The target is the mRNA interferase YafQ from Pseudomonadota.

Target sequence: MLEIVYQSRFKKDATGYANNKKAQKIILETIALLQTGKALPKKYKAHPLTGNYIGYLECHGMPDLHLIYQRSDSAVKLYRVGSHADLF

Starting nanobody, numbered sequentially along the chain: EVQLVESGGGLVQPGGSLRLSCAASGFTFSDYAMSWVRQAPGKGLEWVAVISTEGDFTDYVDSVKGRFTISRDNAKKSLYLQMNSLRAEDTAVYYCARYGFLYVTGRLHFDVRGQGTLVTVSS

Structure prediction before any mutation:
Amino acid sequence: MLEIVYQSRFKKDATGYANNKKAQKIILETIALLQTGKALPKKYKAHPLTGNYIGYLECHGMPDLHLIYQRSDSAVKLYRVGSHADLF
Amino acid sequence: EVQLVESGGGLVQPGGSLRLSCAASGFTFSDYAMSWVRQAPGKGLEWVAVISTEGDFTDYVDSVKGRFTISRDNAKKSLYLQMNSLRAEDTAVYYCARYGFLYVTGRLHFDVRGQGTLVTVSS
């Protein structure tokens, strides 16, 4: 299991979901799967980002819910979570 | 009121099989990814297996791949671990664990686990 490193902006983003139980559970599942170090199921549509987020990955837990992260051999670093409009 | 209750542990010879069960109550079981974790005598917790909410993703620690199978029945609010070809190294207290939101630190991301069920693999 990889270590989870929460960036301060990710924590702030996540508070926007405090009253959205569906989004919370999807974010939680996505993190749990990322922590394994294995490729996510295709339904998450994980892919590298470009532009301002070069060097980061994005995946989709549900429509308009995006998780921006980096994963190494030892850790998952969580940078952002939000809608497309909020993140891009 | 959120509870996880493990059962099915026992004494078994090497090469034997056991099936662990975990009954969940007090929360919507189908909304949570679940794991089995274990603690061998004198050791820390080790993650064993994970299953997604719908059961369409599973993964295992390398030492149990091909021998253990995690499964769930969301209608019965139950999590299972089928353990085959057991070895002495599998001796541990086994816990089912629910992943928690926003209060996870370190290597394990859990906010609820049960009391555990002991598996002893001995000749």
């Amino acid at each position: 299991m990889l270590e989870i490193v929460y960036q301060s902006r990710f924590k702030k983003d996540a508070t926007g979901y405090a009253n959205n139980k569906k989004a919370q559970k999807i974010i939680l599942e996505t993190i749990a799967l990322l922590q394994t170090g294995k490729a996510l199921p295709k339904k998450y549509k994980a892919h590298p980002l470009t532009g301002n987020y070069i060097g980061y990955l994005e995946c989709h837990g549900m429509p308009d819910l995006h998780l921006i992260y980096q994963r190494s051999d030892s850790a998952v670093k969580l940078y952002r979570v939000g809608s497309h409009a909020d993140l891009f | 009121e959120v509870q996880l209750v493990e059962s099915g542990g026992g004494l078994v010879q090497p090469g034997g099989s056991l099936r662990l069960s975990c009954a969940a109550s007090g929360f919507t079981f189908s909304d949570y990814a679940m794991s089995w974790v274990r603690q061998a005598p004198g050791k820390g917790l080790e993650w064993v297996a994970v299953i997604s909410t719908e059961g369409d993703f599973t993964d295992y620690v390398d030492s149990v791949k091909g021998r253990f199978t995690i499964s769930r029945d969301n209608a019965k609010k139950s999590l299972y671990l089928q353990m085959n070809s057991l070895r002495a190294e599998d001796t541990a207290v086994y816990y089912c664990a629910r992943y928690g939101f926003l209060y996870v630190t370190g290597r394990l991301h859990f906010d609820v686990r049960g009391q555990g069920t002991l598996v002893t693999v001995s000749s």

Every structure and binding change described here is a computational prediction, not an experimental observation.

## Trial 1: Y103F

Q: The starting binder cannot be placed reliably on the target, so the contacts of its CDR3 residue Y103 are unknown. What does Y103F do?

A: Predicted binding is improved, and this variant becomes the baseline, the design that receives the next substitution. F103 rests against target A14, a small nonpolar residue that probably suits a ring without a hydroxyl.

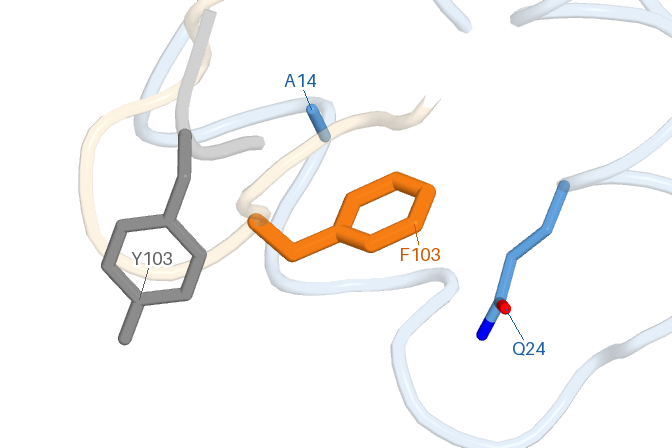
Y103F near target A14 and Q24, with the old binder laid onto the new pose (old side chain gray, new orange, target residues blue). Here and below, any dashes link polar atoms that lie close in one sampled model; only those that persist from model to model count as bonds in the text.

## Trial 2: Y32R

Q: Binder Y32, in CDR1, has no lasting contact with the target. How does Y32R fare?

A: Predicted binding is greatly reduced, and the binder loses its defined position. The contacts do not explain why, and Y32 stays.

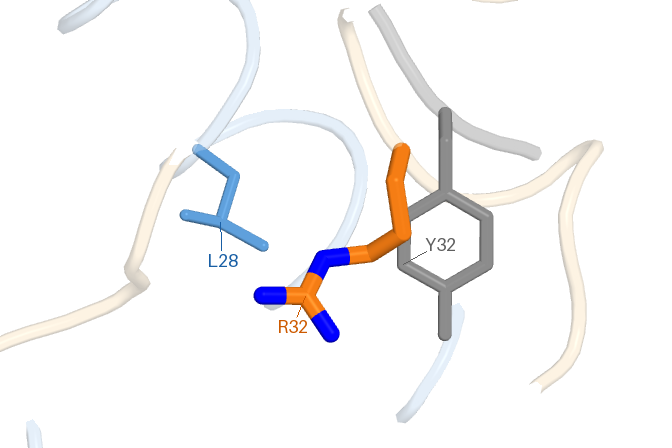
Y32R near target L28.

## Trial 3: E54R

Q: In CDR2, E54 forms a salt bridge with target K43. What follows from E54R?

A: The substitution is predicted to destabilize the complex severely, so E54 is kept. No reliable arrangement emerges, probably because attraction to the lysine turns into repulsion.

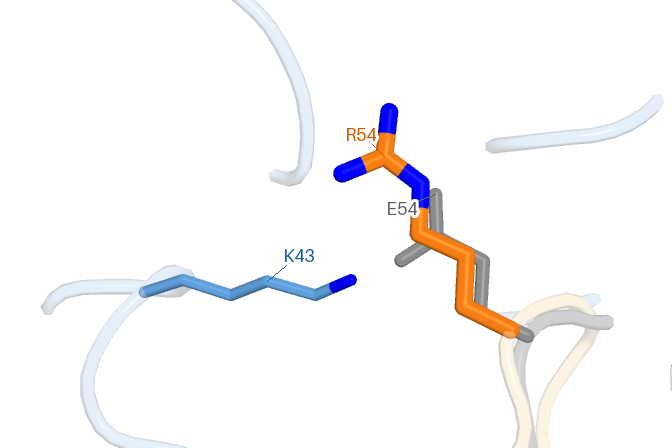
E54R beside target K43.

## Trial 4: S52N

Q: S52 of CDR2 lies against target L33. What is the effect of S52N?

A: Predicted binding is reduced, and the binder's placement becomes uncertain. Asparagine may need more room than this spot offers, and the baseline keeps serine.

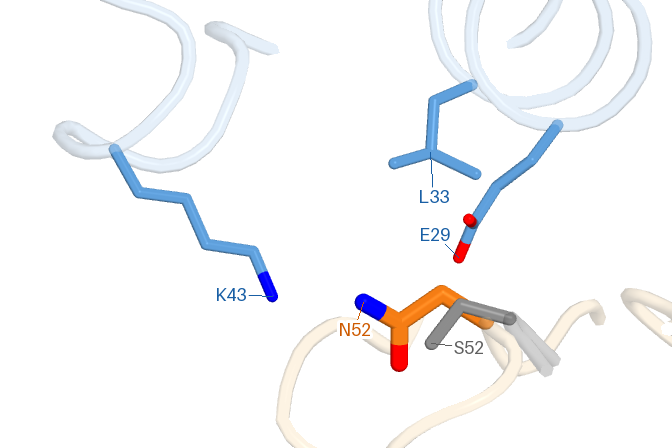
S52N with target E29, L33 and K43.

## Trial 5: Y99R/F101Y/F110S

Q: Within CDR3, Y99 meets target L28 and A32, F101 also meets L28, and F110 has no consistent target partner. What happens with Y99R/F101Y/F110S?

A: Predicted binding is sharply reduced, no convincing complex forms, and the set is dropped. Added charge and polarity may suit this hydrophobic patch poorly, though no single substitution can be blamed.

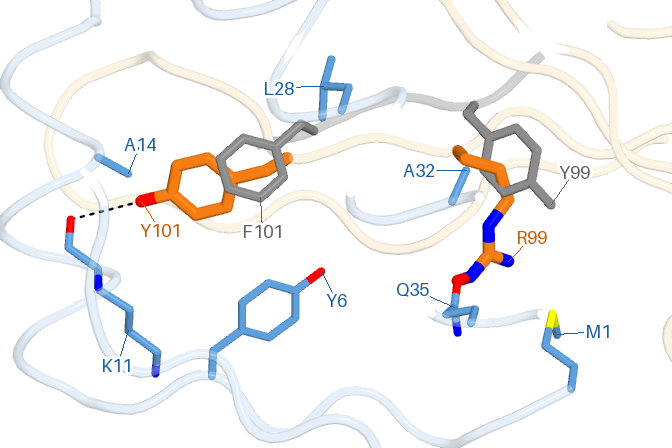
Y99R and F101Y with target residues including Y6, L28 and A32.

## Trial 6: F57W

Q: The ring of F57, in CDR2, sits against target L33, K38 and P41. How does F57W compare?

A: It is predicted to destabilize the complex strongly, leaving the binding geometry unresolved. The larger indole may not fit where a phenyl ring does. F57 remains.

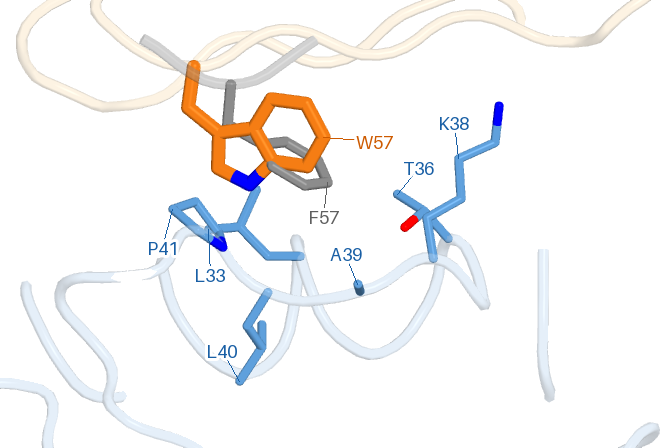
F57W among target L33, T36, K38 and P41.

## Trial 7: Y99F

Q: Binder Y99 contacts target L28 and A32. What comes of removing its hydroxyl with Y99F?

A: Predicted binding is greatly reduced, with no dependable placement, and tyrosine stays. Y99 shows no hydrogen bond to the target, so the contacts leave the hydroxyl's role unexplained.

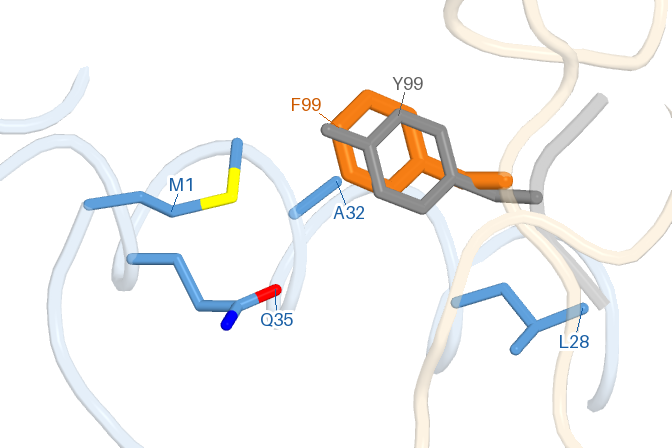
Y99F with target M1, L28, A32 and Q35.

## Trial 8: T53S/T58K/L102D

Q: In CDR2, T53 leans on and hydrogen-bonds to target E29, while T58 grazes target K38. L102 in CDR3 makes no persistent contact. What does T53S/T58K/L102D bring?

A: Predicted binding is improved, and all three enter the baseline. S53 keeps the hydrogen bond to E29 and adds a backbone one, while K58 and D102 remain as peripheral as their predecessors. Elsewhere, binder A33, F101 and F103 now reach target E29, Y6 and I27, respectively. The loops may be seated better, but the credit belongs to the set.

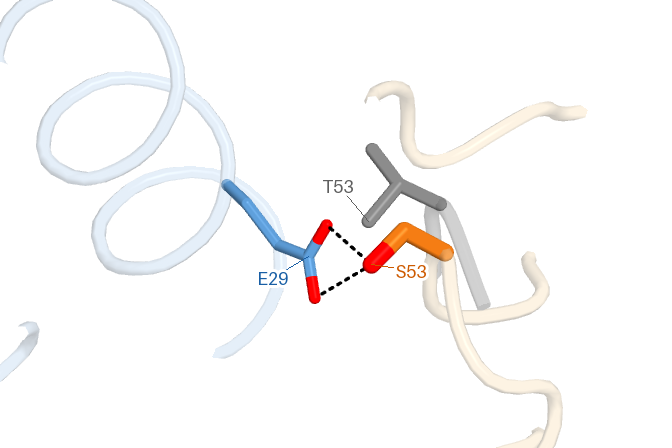
T53S beside target E29.

## Trial 9: S53Y/F57E/G100R

Q: Binder S53 hydrogen-bonds to target E29, F57 nestles among target L33, T36, K38 and P41, and G100 in CDR3 brushes target L28. Where does S53Y/F57E/G100R lead?

A: To much reduced predicted binding and no trustworthy placement, so the baseline stands. Two small residues become bulky and a well-packed ring becomes an acid, any of which could be responsible.

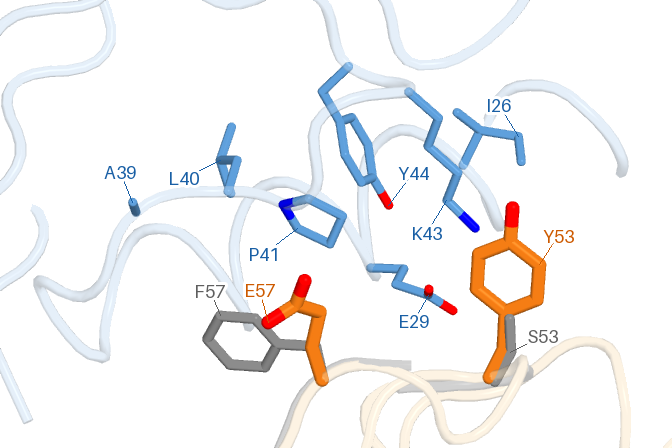
S53Y and F57E, laid onto the earlier design's pose, near target E29, P41, K43 and Y44.

## Trial 10: S53T/K58T/Y99F

Q: Binder S53 bonds to target E29, K58 skims target K38, and Y99 covers target L28 and A32. What is the result of S53T/K58T/Y99F?

A: The combination is predicted to destabilize the complex and is set aside. T53 keeps the hydrogen bonds to E29, T58 forms a backbone hydrogen bond with K38, and F99 additionally touches target M1. However, binder Y32 and A33 lose contact with target K25 and E29, respectively. Y99F is a plausible cause, given its effect alone in trial 7.

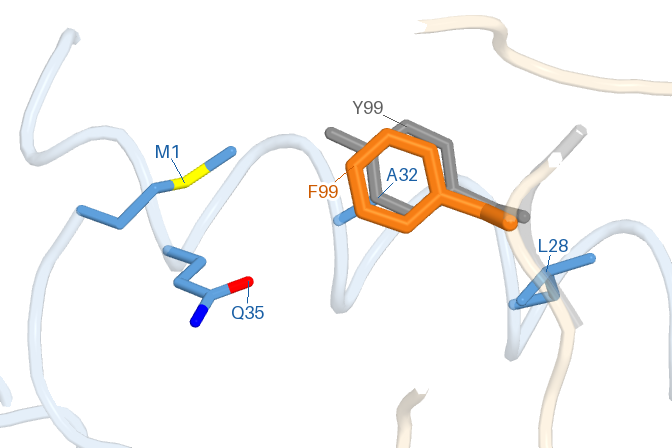
Y99F amid target M1, L28, A32 and Q35.

## Trial 11: K58W

Q: Binder K58 makes only glancing contact with target K38. What does K58W do?

A: Predicted binding is essentially unchanged, and lysine stays. W58 makes a backbone hydrogen bond with K38, while binder Y99 loses target L28. A backbone bond needs no particular side chain, which may explain the tolerance.

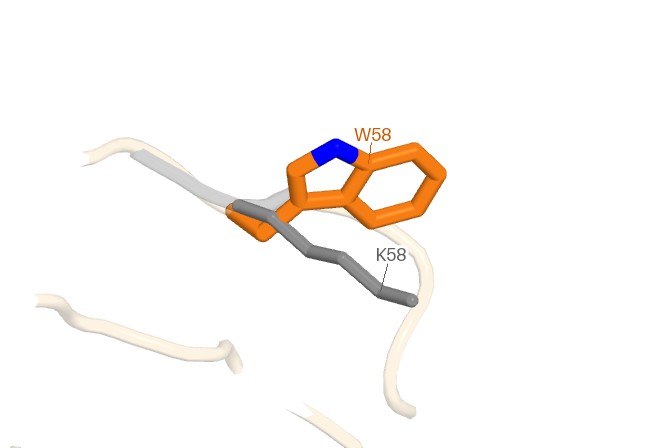
Close-up of K58W.

## Trial 12: S52W

Q: Binder S52 sits against target L33. How does the complex respond to S52W?

A: Predicted binding is drastically reduced, and the binder has no clear position. Both larger residues tried here, one polar and one aromatic, do worse, which suggests a tight space. S52 is retained.

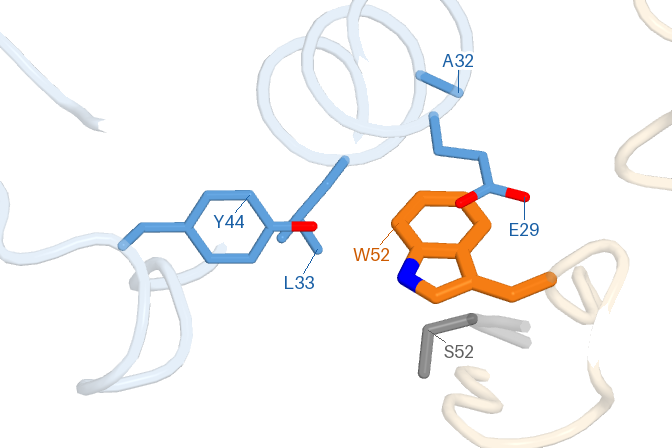
S52W with target E29, A32, L33 and Y44.

## Trial 13: A33P

Q: A33, in CDR1, touches target E29. What is the effect of A33P?

A: It is predicted to stabilize the complex and joins the baseline. P33 contacts target L28 as well as E29, although binder Y32 and F101 let go of target K25 and Y6, respectively. The proline ring probably adds useful nonpolar surface and may stiffen the loop.

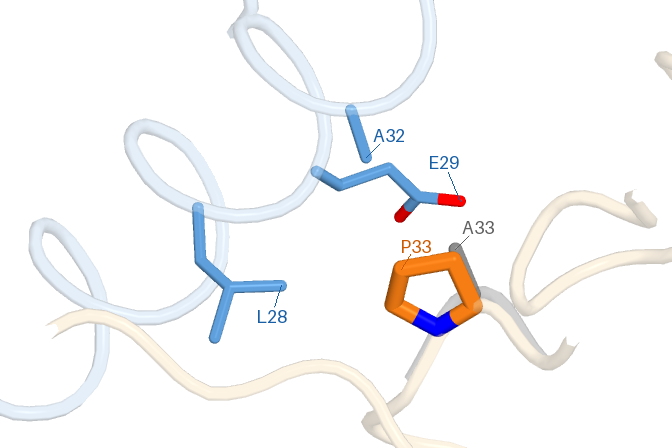
A33P near target L28, E29 and A32.

## Trial 14: G106P

Q: G106 in CDR3 only just reaches target Y6, F10 and K11. What happens with G106P?

A: Predicted binding is improved, and the substitution is carried forward. P106 settles against Y6 and K11, and binder F101 regains target Y6 as binder R107 loses it. Proline likely fills space that glycine leaves empty while restraining a flexible backbone.

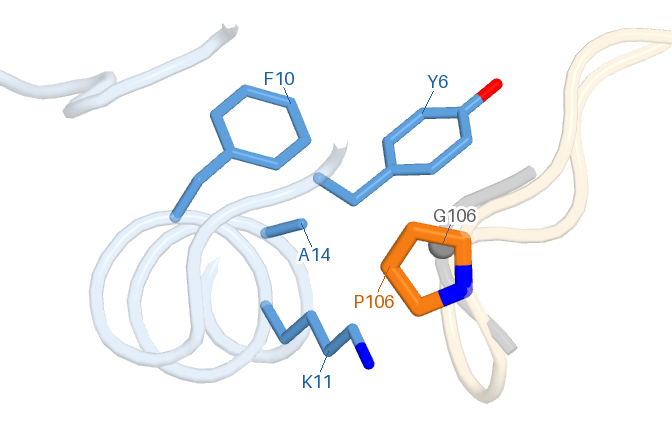
G106P with target Y6, F10, K11 and A14.

## Trial 15: P33L/S53R/F101Y

Q: Binder P33 touches target L28 and E29, S53 bonds to that same glutamate, and F101 lies among target Y6, F10, L28 and I31. How does P33L/S53R/F101Y fare?

A: Predicted binding is greatly reduced, and none of the three is kept. Binder R53 and D59 gain salt bridges to target E29 and K38, respectively, and binder L108 reaches target L28. Meanwhile, the new leucine trades target L28 for A32, Y101 loses target F10, and binder S52 and F103 lose target L33 and Y17, respectively. Disturbed packing seems to outweigh the added charge pairs.

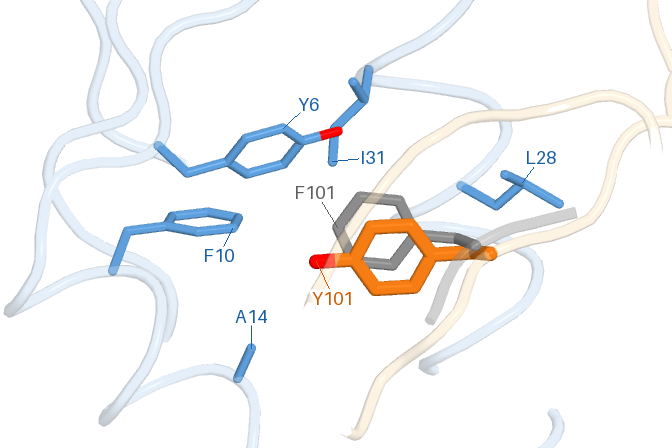
F101Y among target Y6, F10, A14, L28 and I31.

## Trial 16: S53R

Q: Binder S53 hydrogen-bonds to target E29. What does S53R do alone?

A: It leaves predicted binding about the same, so serine remains. R53 keeps the backbone hydrogen bond, rests on E29 and forms a salt bridge with it, and binder F103 gains a backbone hydrogen bond with target T15. The arginine also approaches target K43, where repulsion may cancel the gains. The loss in trial 15 therefore probably involves P33L, F101Y or both.

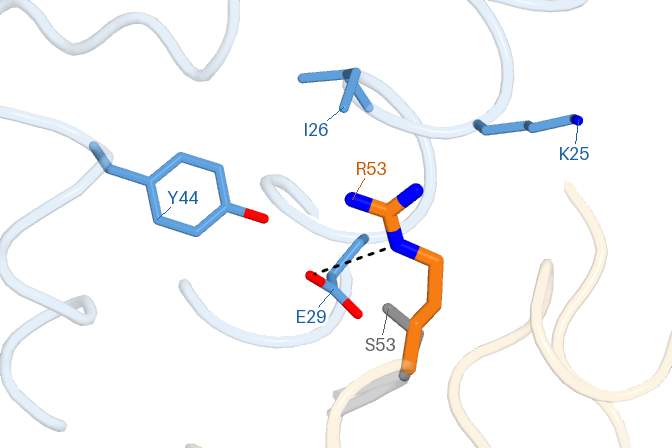
S53R with target K25, I26, E29 and Y44.

## Trial 17: V104T

Q: V104 in CDR3 lightly brushes target T15. What follows from V104T?

A: Predicted binding is effectively unchanged, and valine stays. T104 touches T15 just as lightly, so a swap of similar size probably matters little here.

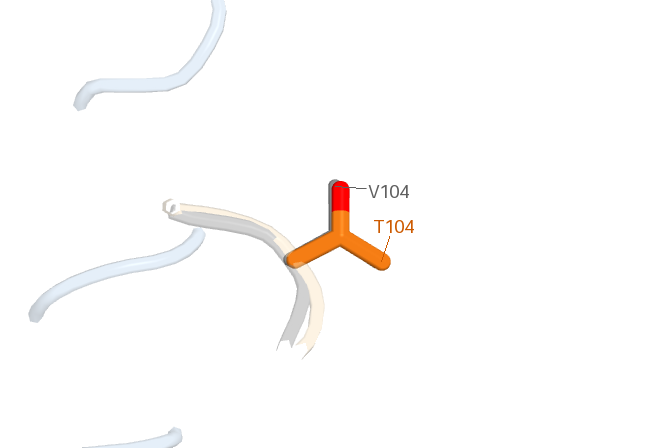
Close-up of V104T.

## What the predictions favor

The best design carries A33P/T53S/T58K/L102D/Y103F/G106P. Its predicted binding is greatly improved over the start, and its interface is confidently modelled.

Final sequence: EVQLVESGGGLVQPGGSLRLSCAASGFTFSDYPMSWVRQAPGKGLEWVAVISSEGDFKDYVDSVKGRFTISRDNAKKSLYLQMNSLRAEDTAVYYCARYGFDFVTPRLHFDVRGQGTLVTVSS

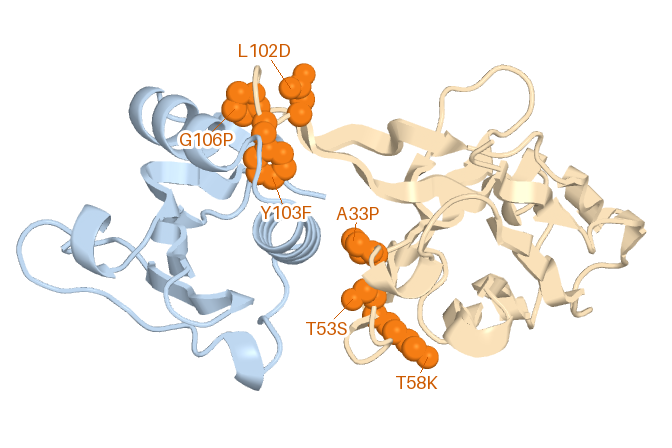
The final complex, with the target pale blue, the binder pale orange and side chains that differ from the start as orange spheres.

The predictions favor a largely nonpolar CDR3 surface against the target's helices and neighboring strand. Binder F101 covers target Y6, F10, L28 and I31, and F103 covers target A14, Y17, Q24 and I27. Y99 lies on target L28 and A32, and L108 on target I4, I31 and A32. The choice of ring depends on position, with phenylalanine preferred at 103 and tyrosine at 99. Proline is favored at binder positions 33 and 106, where it adds packing.

In CDR2, they favor a small residue at 52, a hydrogen-bonding partner for target E29 at 53, an acid facing target K43 at 54, and phenylalanine at 57. Binder D31 and D56 add salt bridges to target K25 and K43, respectively, though neither is varied here. Binder positions 58 and 104 appear more forgiving.

The binder changes to avoid, by these predictions, are extra bulk at 52, tryptophan at 57, arginine at 32 or 54, and combinations that gain salt bridges at the expense of hydrophobic packing.